A tryptophan sits on a strand of the molybdopterin synthase catalytic subunit from Phycisphaerae, in the patch where our nanobody's three binding loops, CDR1 to CDR3, meet this target. Every structure and binding outcome here is a computed prediction, with no experimental measurement behind it.

The target: MVHETKIQITFEHQSVDVEKASALPSIGCGGECIFVGRTRPEQNQTHGALLALSYDCYEEMAERELRKLAEEAINRFEIRHIRITHSVATVPIDEASVVIAVCSDHRDDAFIACKFLIDLLKQRVPIWKQEMWEDGTTWSTGIPLVTA

The starting nanobody: QVQLQESGGGLVMTGGSLRLSCAVSGRTSDIIPVAWFRQAPGKEREFVSGMLAIGDYTYSADSVKDRFTISRDKTKNTVYLQMNSLKPEDTAVYYCAAVTSPGRRRDNKAEGYNYWGQGTQVTVSS

Modelled complex:
Amino acid sequence: MVHETKIQITFEHQSVDVEKASALPSIGCGGECIFVGRTRPEQNQTHGALLALSYDCYEEMAERELRKLAEEAINRFEIRHIRITHSVATVPIDEASVVIAVCSDHRDDAFIACKFLIDLLKQRVPIWKQEMWEDGTTWSTGIPLVTA
Amino acid sequence: QVQLQESGGGLVMTGGSLRLSCAVSGRTSDIIPVAWFRQAPGKEREFVSGMLAIGDYTYSADSVKDRFTISRDKTKNTVYLQMNSLKPEDTAVYYCAAVTSPGRRRDNKAEGYNYWGQGTQVTVSS
């Protein structure tokens, strides 16, 4: 019996629990790909050390955009399950902000879909990121969603 | 395009309070970063207070952080600046600014914002 393809999208109000976010119902899948994005230690000549990254979004809108991306992936590749978990909180150094888990019959589809999802998440999904530096300086990055 | 319209400026006595409003309209279906800047006569435009998106992450200049509060009404797409314990040195034209383009930018610098309102005058008298 073939199960319906499943998309699970979750926003966490803390750093992402990688073990929990990576869990998929992968029975029958020959390939599973998991991407974990973490806050990397950085040093800036002017601002000092990076302390954390904070994420904020309008969750209903961000969920719709993430679901569109997951649907695109399912339409282009042979994917059984997709789980996307993103933090909407302050994520300290070495903690996870995003986990994308994909499973498929064969590994090539899982690799391609996972990369597709993280690359387009960063390009299309209106999740705003604020860098917090040791000297108190903040920088923000994001993609405003506008109707074409 | 995004359009910003400030309101709520005026004359107020030292120690008083005033609430500024910034109505955000135009081609946006998202809640975008918004900040308040001000410019006193003969001075450069300076950062006052800003917010990242929905208002959970706000930041303010040290000179106002105990007196001014930025907030947003999501249902009206309006950003507010509540100004308490006003001082004569708060006298300035107050501008609302927003970001609509992708990219990395400094939150407390005018160059980080690509849409601006017309400004509203705040005058604090002795």

Numbering runs sequentially along each chain, not by an antibody scheme, and all swaps are in the nanobody.

## Round 1: Tyr57 and Ser101

Tyr57 rests against the target's Ser54, Asp56 and Ala89, while Ser101 grazes its Gly142 and Pro144. How would you describe the impact of Tyr57 to Ile plus Ser101 to Gly?

Strongly negative, the prediction says. No reliable binding arrangement emerges. Losing the aromatic ring may matter, but either swap could be responsible.

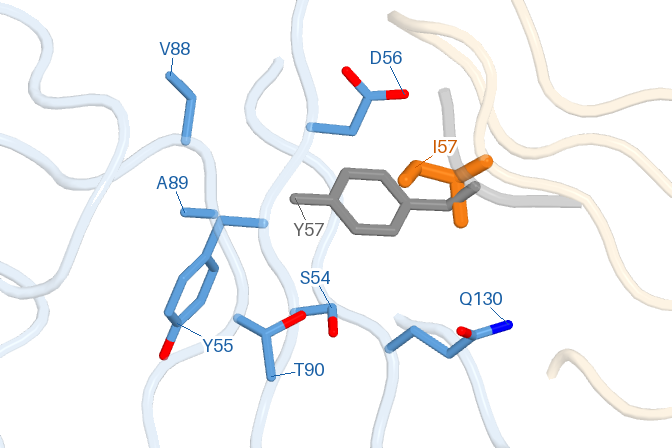
Tyr57 to Ile, overlaid on the earlier pose near target Ser54, Asp56 and Ala89, with the old side chain gray, the new orange and target residues blue. Throughout, dashed lines are the polar contacts of just the one model drawn; some don't hold up in repeat predictions, and the text doesn't count them.

## Round 2: Tyr59 and Arg105

Tyr59 brushes the target's Gln130, and Arg105 pairs backbones with target Ser140. Would you expect Tyr59 to Trp plus Arg105 to Lys to loosen the hold?

Yes, the predicted hold loosens greatly, and the nanobody cannot be placed with confidence. Lysine could make the same backbone bond, so that contact doesn't explain the loss.

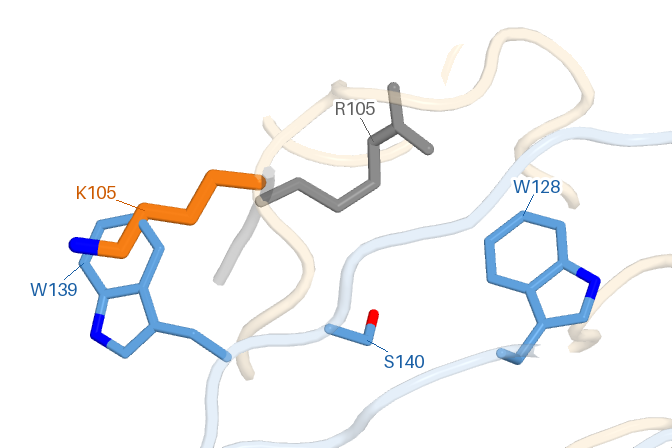
Arg105 to Lys, overlaid on the earlier pose near target Trp139 and Ser140.

## Round 3: Gly103 and Arg106

Gly103 skims target residues Ser140 through Gly142, and Arg106 lies against the target's Thr137 and Trp139. How does Gly103 to Asn with Arg106 to Lys look for binding?

Poor: predicted binding deteriorates, and the pose is uncertain. Arginine's flat tip may suit tryptophan better than lysine does, though the swaps can't be separated here.

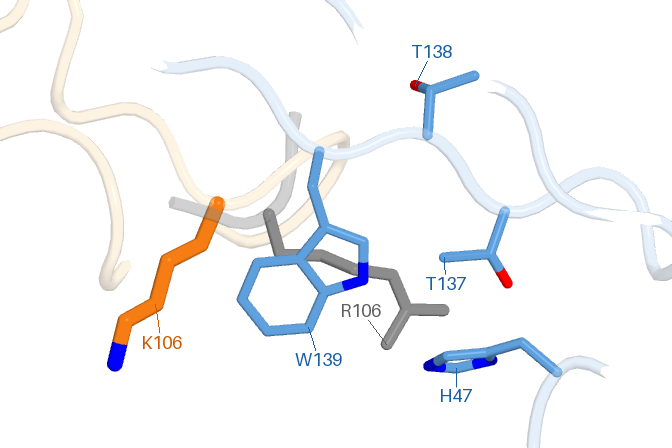
Arg106 to Lys, overlaid on the earlier pose near target Thr137 and Trp139.

## Round 4: Gly103

Back on the starting design, Gly103 makes only that glancing contact. Tighter or looser after Gly103 to Ala alone?

Much looser in the model, with no convincing placement. Both replacements appear in losing designs, suggesting that CDR3 needs a backbone bend that comes easily to glycine.

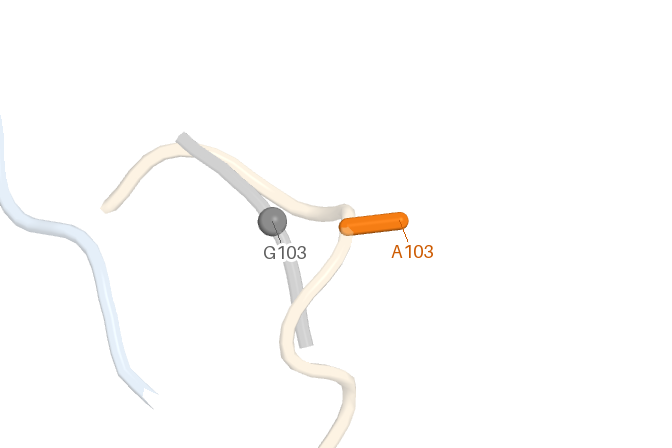
Gly103 to Ala, overlaid on the earlier pose, with no target residue near enough to draw.

## Round 5: Ile31 and Asp107

Ile31 in CDR1 touches the target's Tyr58. Asp107 in CDR3 hydrogen-bonds to target Gln130, Thr138 and Ser140. What happens if we go with Ile31 to Tyr and Asp107 to Ser?

Predicted binding improves, making this the best design so far. Tyr31 reaches both Tyr58 and Leu145 on the target, while Ser107 keeps the bonds to Gln130 and Thr138. CDR2 also gains contacts with target Tyr55, Cys57 and Lys129. The broader ring and the uncharged hydroxyl could each contribute.

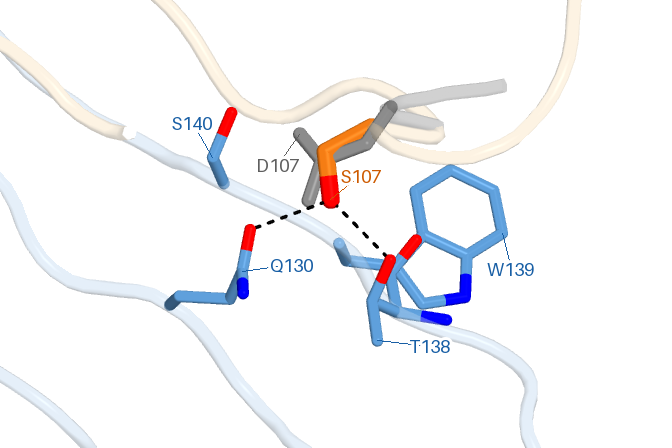
Asp107 to Ser beside target Gln130, Thr138, Trp139 and Ser140.

## Round 6: Val99 and Pro102

In CDR3, Val99 has no lasting target contact, and Pro102 only grazes the target's Gly142 and Pro144. What is the impact of Val99 to Leu with Pro102 to Thr?

Positive, by prediction, and both swaps carry forward. Leu99 reaches the target's Trp128, the tryptophan we began with, and Thr102 meets its Ile143. Tyr31 picks up target Met61, though Arg105 loses a hydrogen bond to target Ser140. Leucine's extra length plausibly fills a hydrophobic gap, but the credit may be shared.

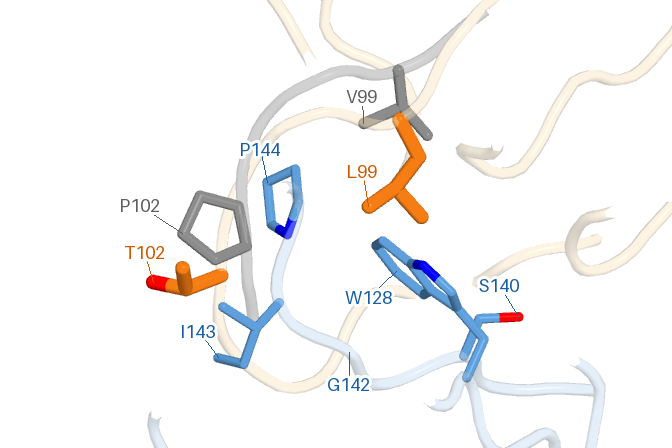
Val99 to Leu and Pro102 to Thr near target Trp128, Ile143 and Pro144.

## Round 7: Ile32

Ile32 in CDR1 now leans on the target's Pro144. Would you expect Ile32 to Val to loosen the hold?

No, the modelled hold tightens, and the swap stays. Val32 touches target Trp128 as well as Pro144, and the nanobody's Arg27 gains a backbone hydrogen bond with target Thr147. A smaller side chain may let the loop settle closer.

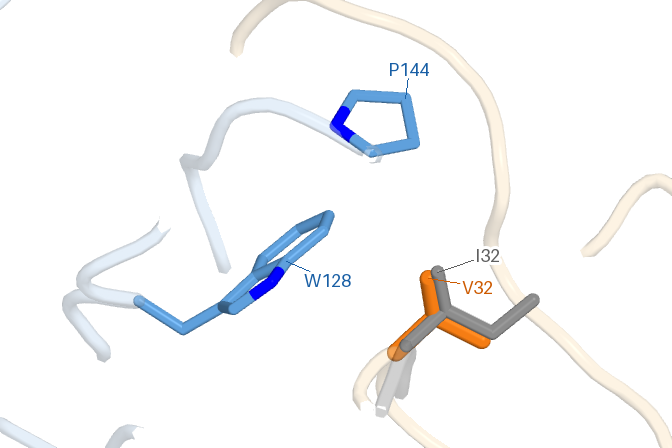
Ile32 to Val beside target Trp128 and Pro144.

## Round 8: Tyr57 and Arg106

Tyr57 now lies against the target's Ser54 and Gln130. Arg106 hydrogen-bonds to target Thr137 and touches Trp139. How does Tyr57 to Phe with Arg106 to Lys look?

Poor, with weaker predicted binding. Phe57 keeps the ring's contacts, but Lys106 lets go of Thr137, and the nanobody's Arg27 and Tyr59 lose hydrogen bonds. Lysine's shorter reach is a plausible cause, although the missing hydroxyl may count too.

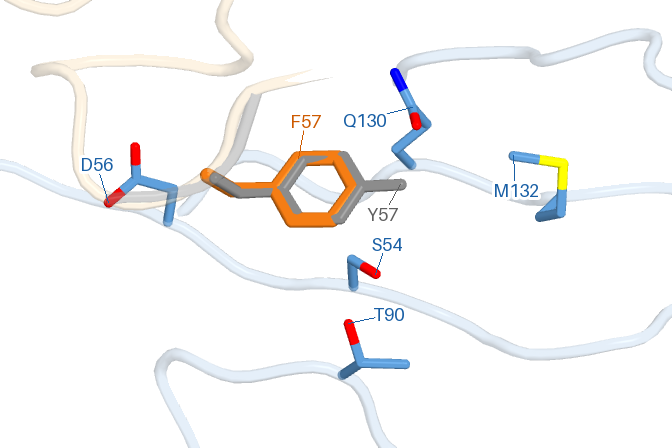
Tyr57 to Phe beside target Ser54, Asp56 and Gln130.

## Round 9: Tyr31 and Asn108

Tyr31 nestles against the target's Tyr58 and Met61, while Asn108 hydrogen-bonds to the target backbone at Gly136 and Thr138. Tighter or looser after Tyr31 to Val and Asn108 to Glu?

Far looser, as computed, with no dependable pose. Valine lacks the ring's reach, and glutamate's side chain cannot donate hydrogen bonds as asparagine's does, so either could hurt.

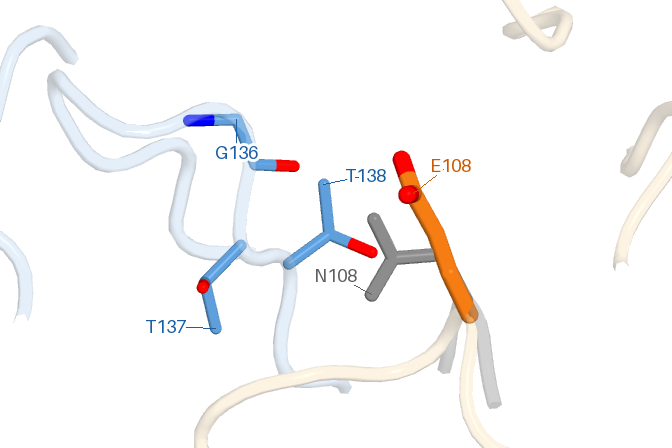
Asn108 to Glu, overlaid on the earlier pose near target Gly136, Thr137 and Thr138.

## Round 10: Tyr31 and Arg104

Tyr31 also bonds through its backbone to target Trp128. Arg104 forms a salt bridge with the target's Glu131 and rests on its Trp139. What happens with Tyr31 to Pro and Arg104 to Ser?

Predicted binding gets much weaker, leaving the placement unresolved. Serine cannot supply the charge pair, and proline may distort CDR1.

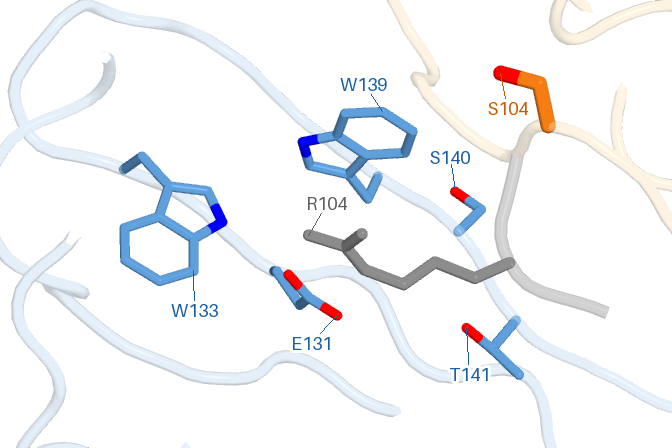
Arg104 to Ser, overlaid on the earlier pose near target Glu131 and Trp139.

## Round 11: Tyr57

In the best design so far, Tyr57 still spans the target's Ser54 and Gln130. How would you describe the impact of Tyr57 to His?

Negative, according to the prediction. His57 keeps touching Ser54 and hydrogen-bonds to Gln130, but the nanobody's Arg27 and Asn108 lose hydrogen bonds elsewhere. Perhaps the smaller ring shifts how the whole binder sits.

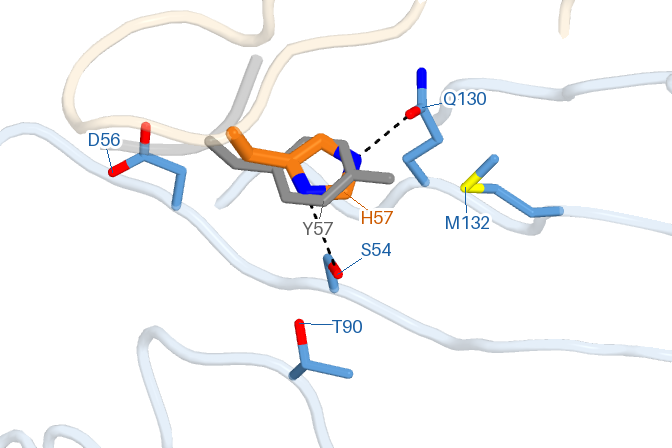
Tyr57 to His beside target Ser54, Asp56 and Gln130.

## Round 12: Tyr31 and Tyr59

Tyr31 contacts the target's Tyr58 and Met61, and Tyr59 hydrogen-bonds to target Gln130. Would you expect Tyr31 to Phe with Tyr59 to Leu to loosen the hold?

Yes, the predicted hold loosens sharply, and no trustworthy pose remains. Both swaps remove a hydroxyl. Leucine's inability to bond with Gln130 is one possible cause.

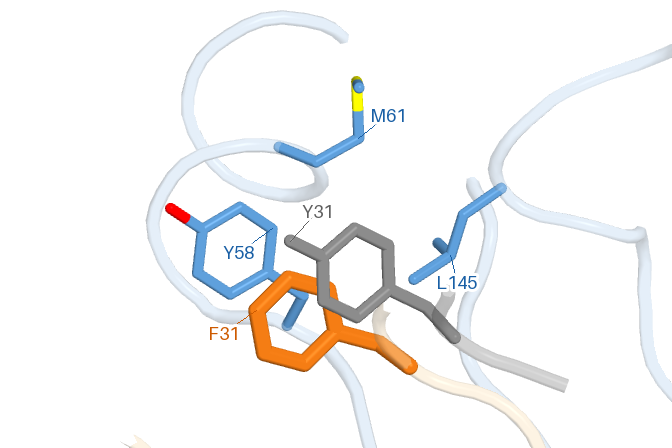
Tyr31 to Phe beside target Tyr58, Met61 and Leu145.

## Round 13: Leu52

Leu52 in CDR2 bridges two target strands, touching Tyr55 and Asp56 on one and Trp128 through Gln130 on the other. How does Leu52 to Glu look for binding?

Very poor: computed binding falls steeply, with no clear docking position. The swap probably buries a negative charge beside the target's Asp56 while giving up hydrophobic contact with Trp128.

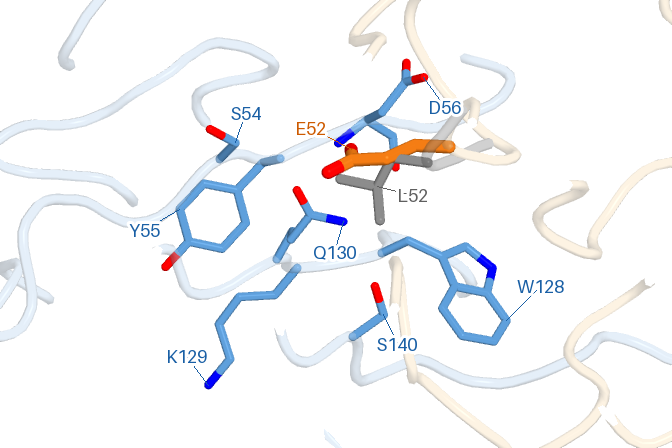
Leu52 to Glu, overlaid on the earlier pose near target Asp56, Trp128 and Gln130.

## Round 14: Leu52 and Tyr57

Leu52 occupies that same spot, with Tyr57 alongside on target Ser54 and Gln130. Tighter or looser after Leu52 to Tyr and Tyr57 to Gly?

Much looser is the prediction, and the complex has no credible arrangement. Tyrosine may crowd position 52, while glycine strips away the ring at 57.

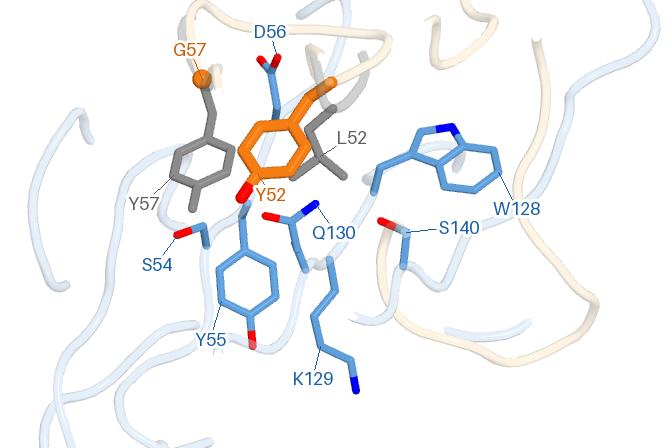
Leu52 to Tyr and Tyr57 to Gly, overlaid on the earlier pose near target Ser54, Trp128 and Gln130.

## Round 15: Ala53

Ala53 touches the target's Asp56 and Trp128, and its backbone hydrogen-bonds to that aspartate. What happens if we go with Ala53 to Pro?

Modelled binding gets far weaker. Pro53 still touches both residues, but the hydrogen bond disappears, as does one from the nanobody's own Asp56. Leu52 also slips off target Tyr55 and Trp128. Proline has no backbone NH to donate, which likely starts the trouble.

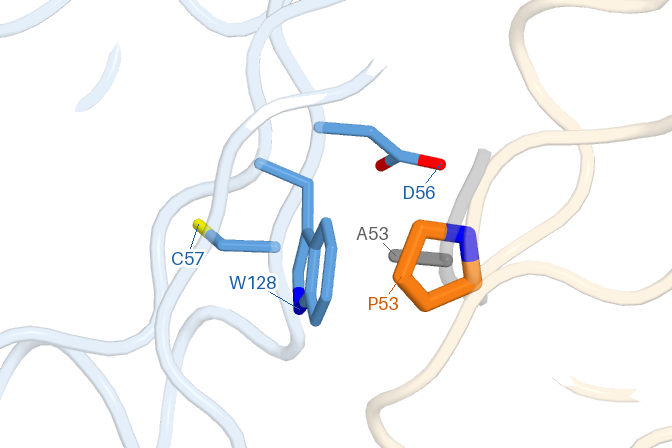
Ala53 to Pro beside target Asp56, Cys57 and Trp128.

## What this target wants

The best design overall comes from round 7 and carries Ile31 to Tyr, Ile32 to Val, Val99 to Leu, Pro102 to Thr and Asp107 to Ser. Its predicted binding is far better than the start's, though confidence in the modelled interface is moderate.

Its sequence: QVQLQESGGGLVMTGGSLRLSCAVSGRTSDYVPVAWFRQAPGKEREFVSGMLAIGDYTYSADSVKDRFTISRDKTKNTVYLQMNSLKPEDTAVYYCAALTSTGRRRSNKAEGYNYWGQGTQVTVSS

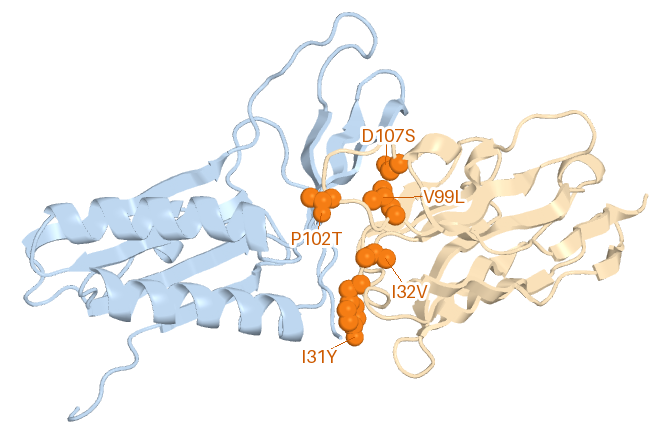
The final complex, with the target pale blue, the nanobody pale orange and changed side chains as orange spheres.

The predictions favor a hydrophobic collar around the target's Trp128, built from the binder's Val32, Pro33, Leu52, Ala53 and Leu99. They also favor binder tyrosines at 31, facing target Tyr58 and Met61, and at 57 and 59, facing target Gln130. The target's Asp56 is best met by backbone hydrogen bonds from binder positions 53 through 56.

In CDR3, the preferred chemistry is largely polar. Arg104 pairs with target Glu131, while the backbone of Arg105, along with Arg106, Ser107 and Asn108, bonds to the target strand from Gly136 to Ser140. Many of these positions change only in paired swaps, so their individual importance is less certain.

The single swaps give the clearest predicted warnings: avoid a negative charge at 52, proline at 53 and histidine at 57, and keep the glycine at 103 even though it hardly meets the target.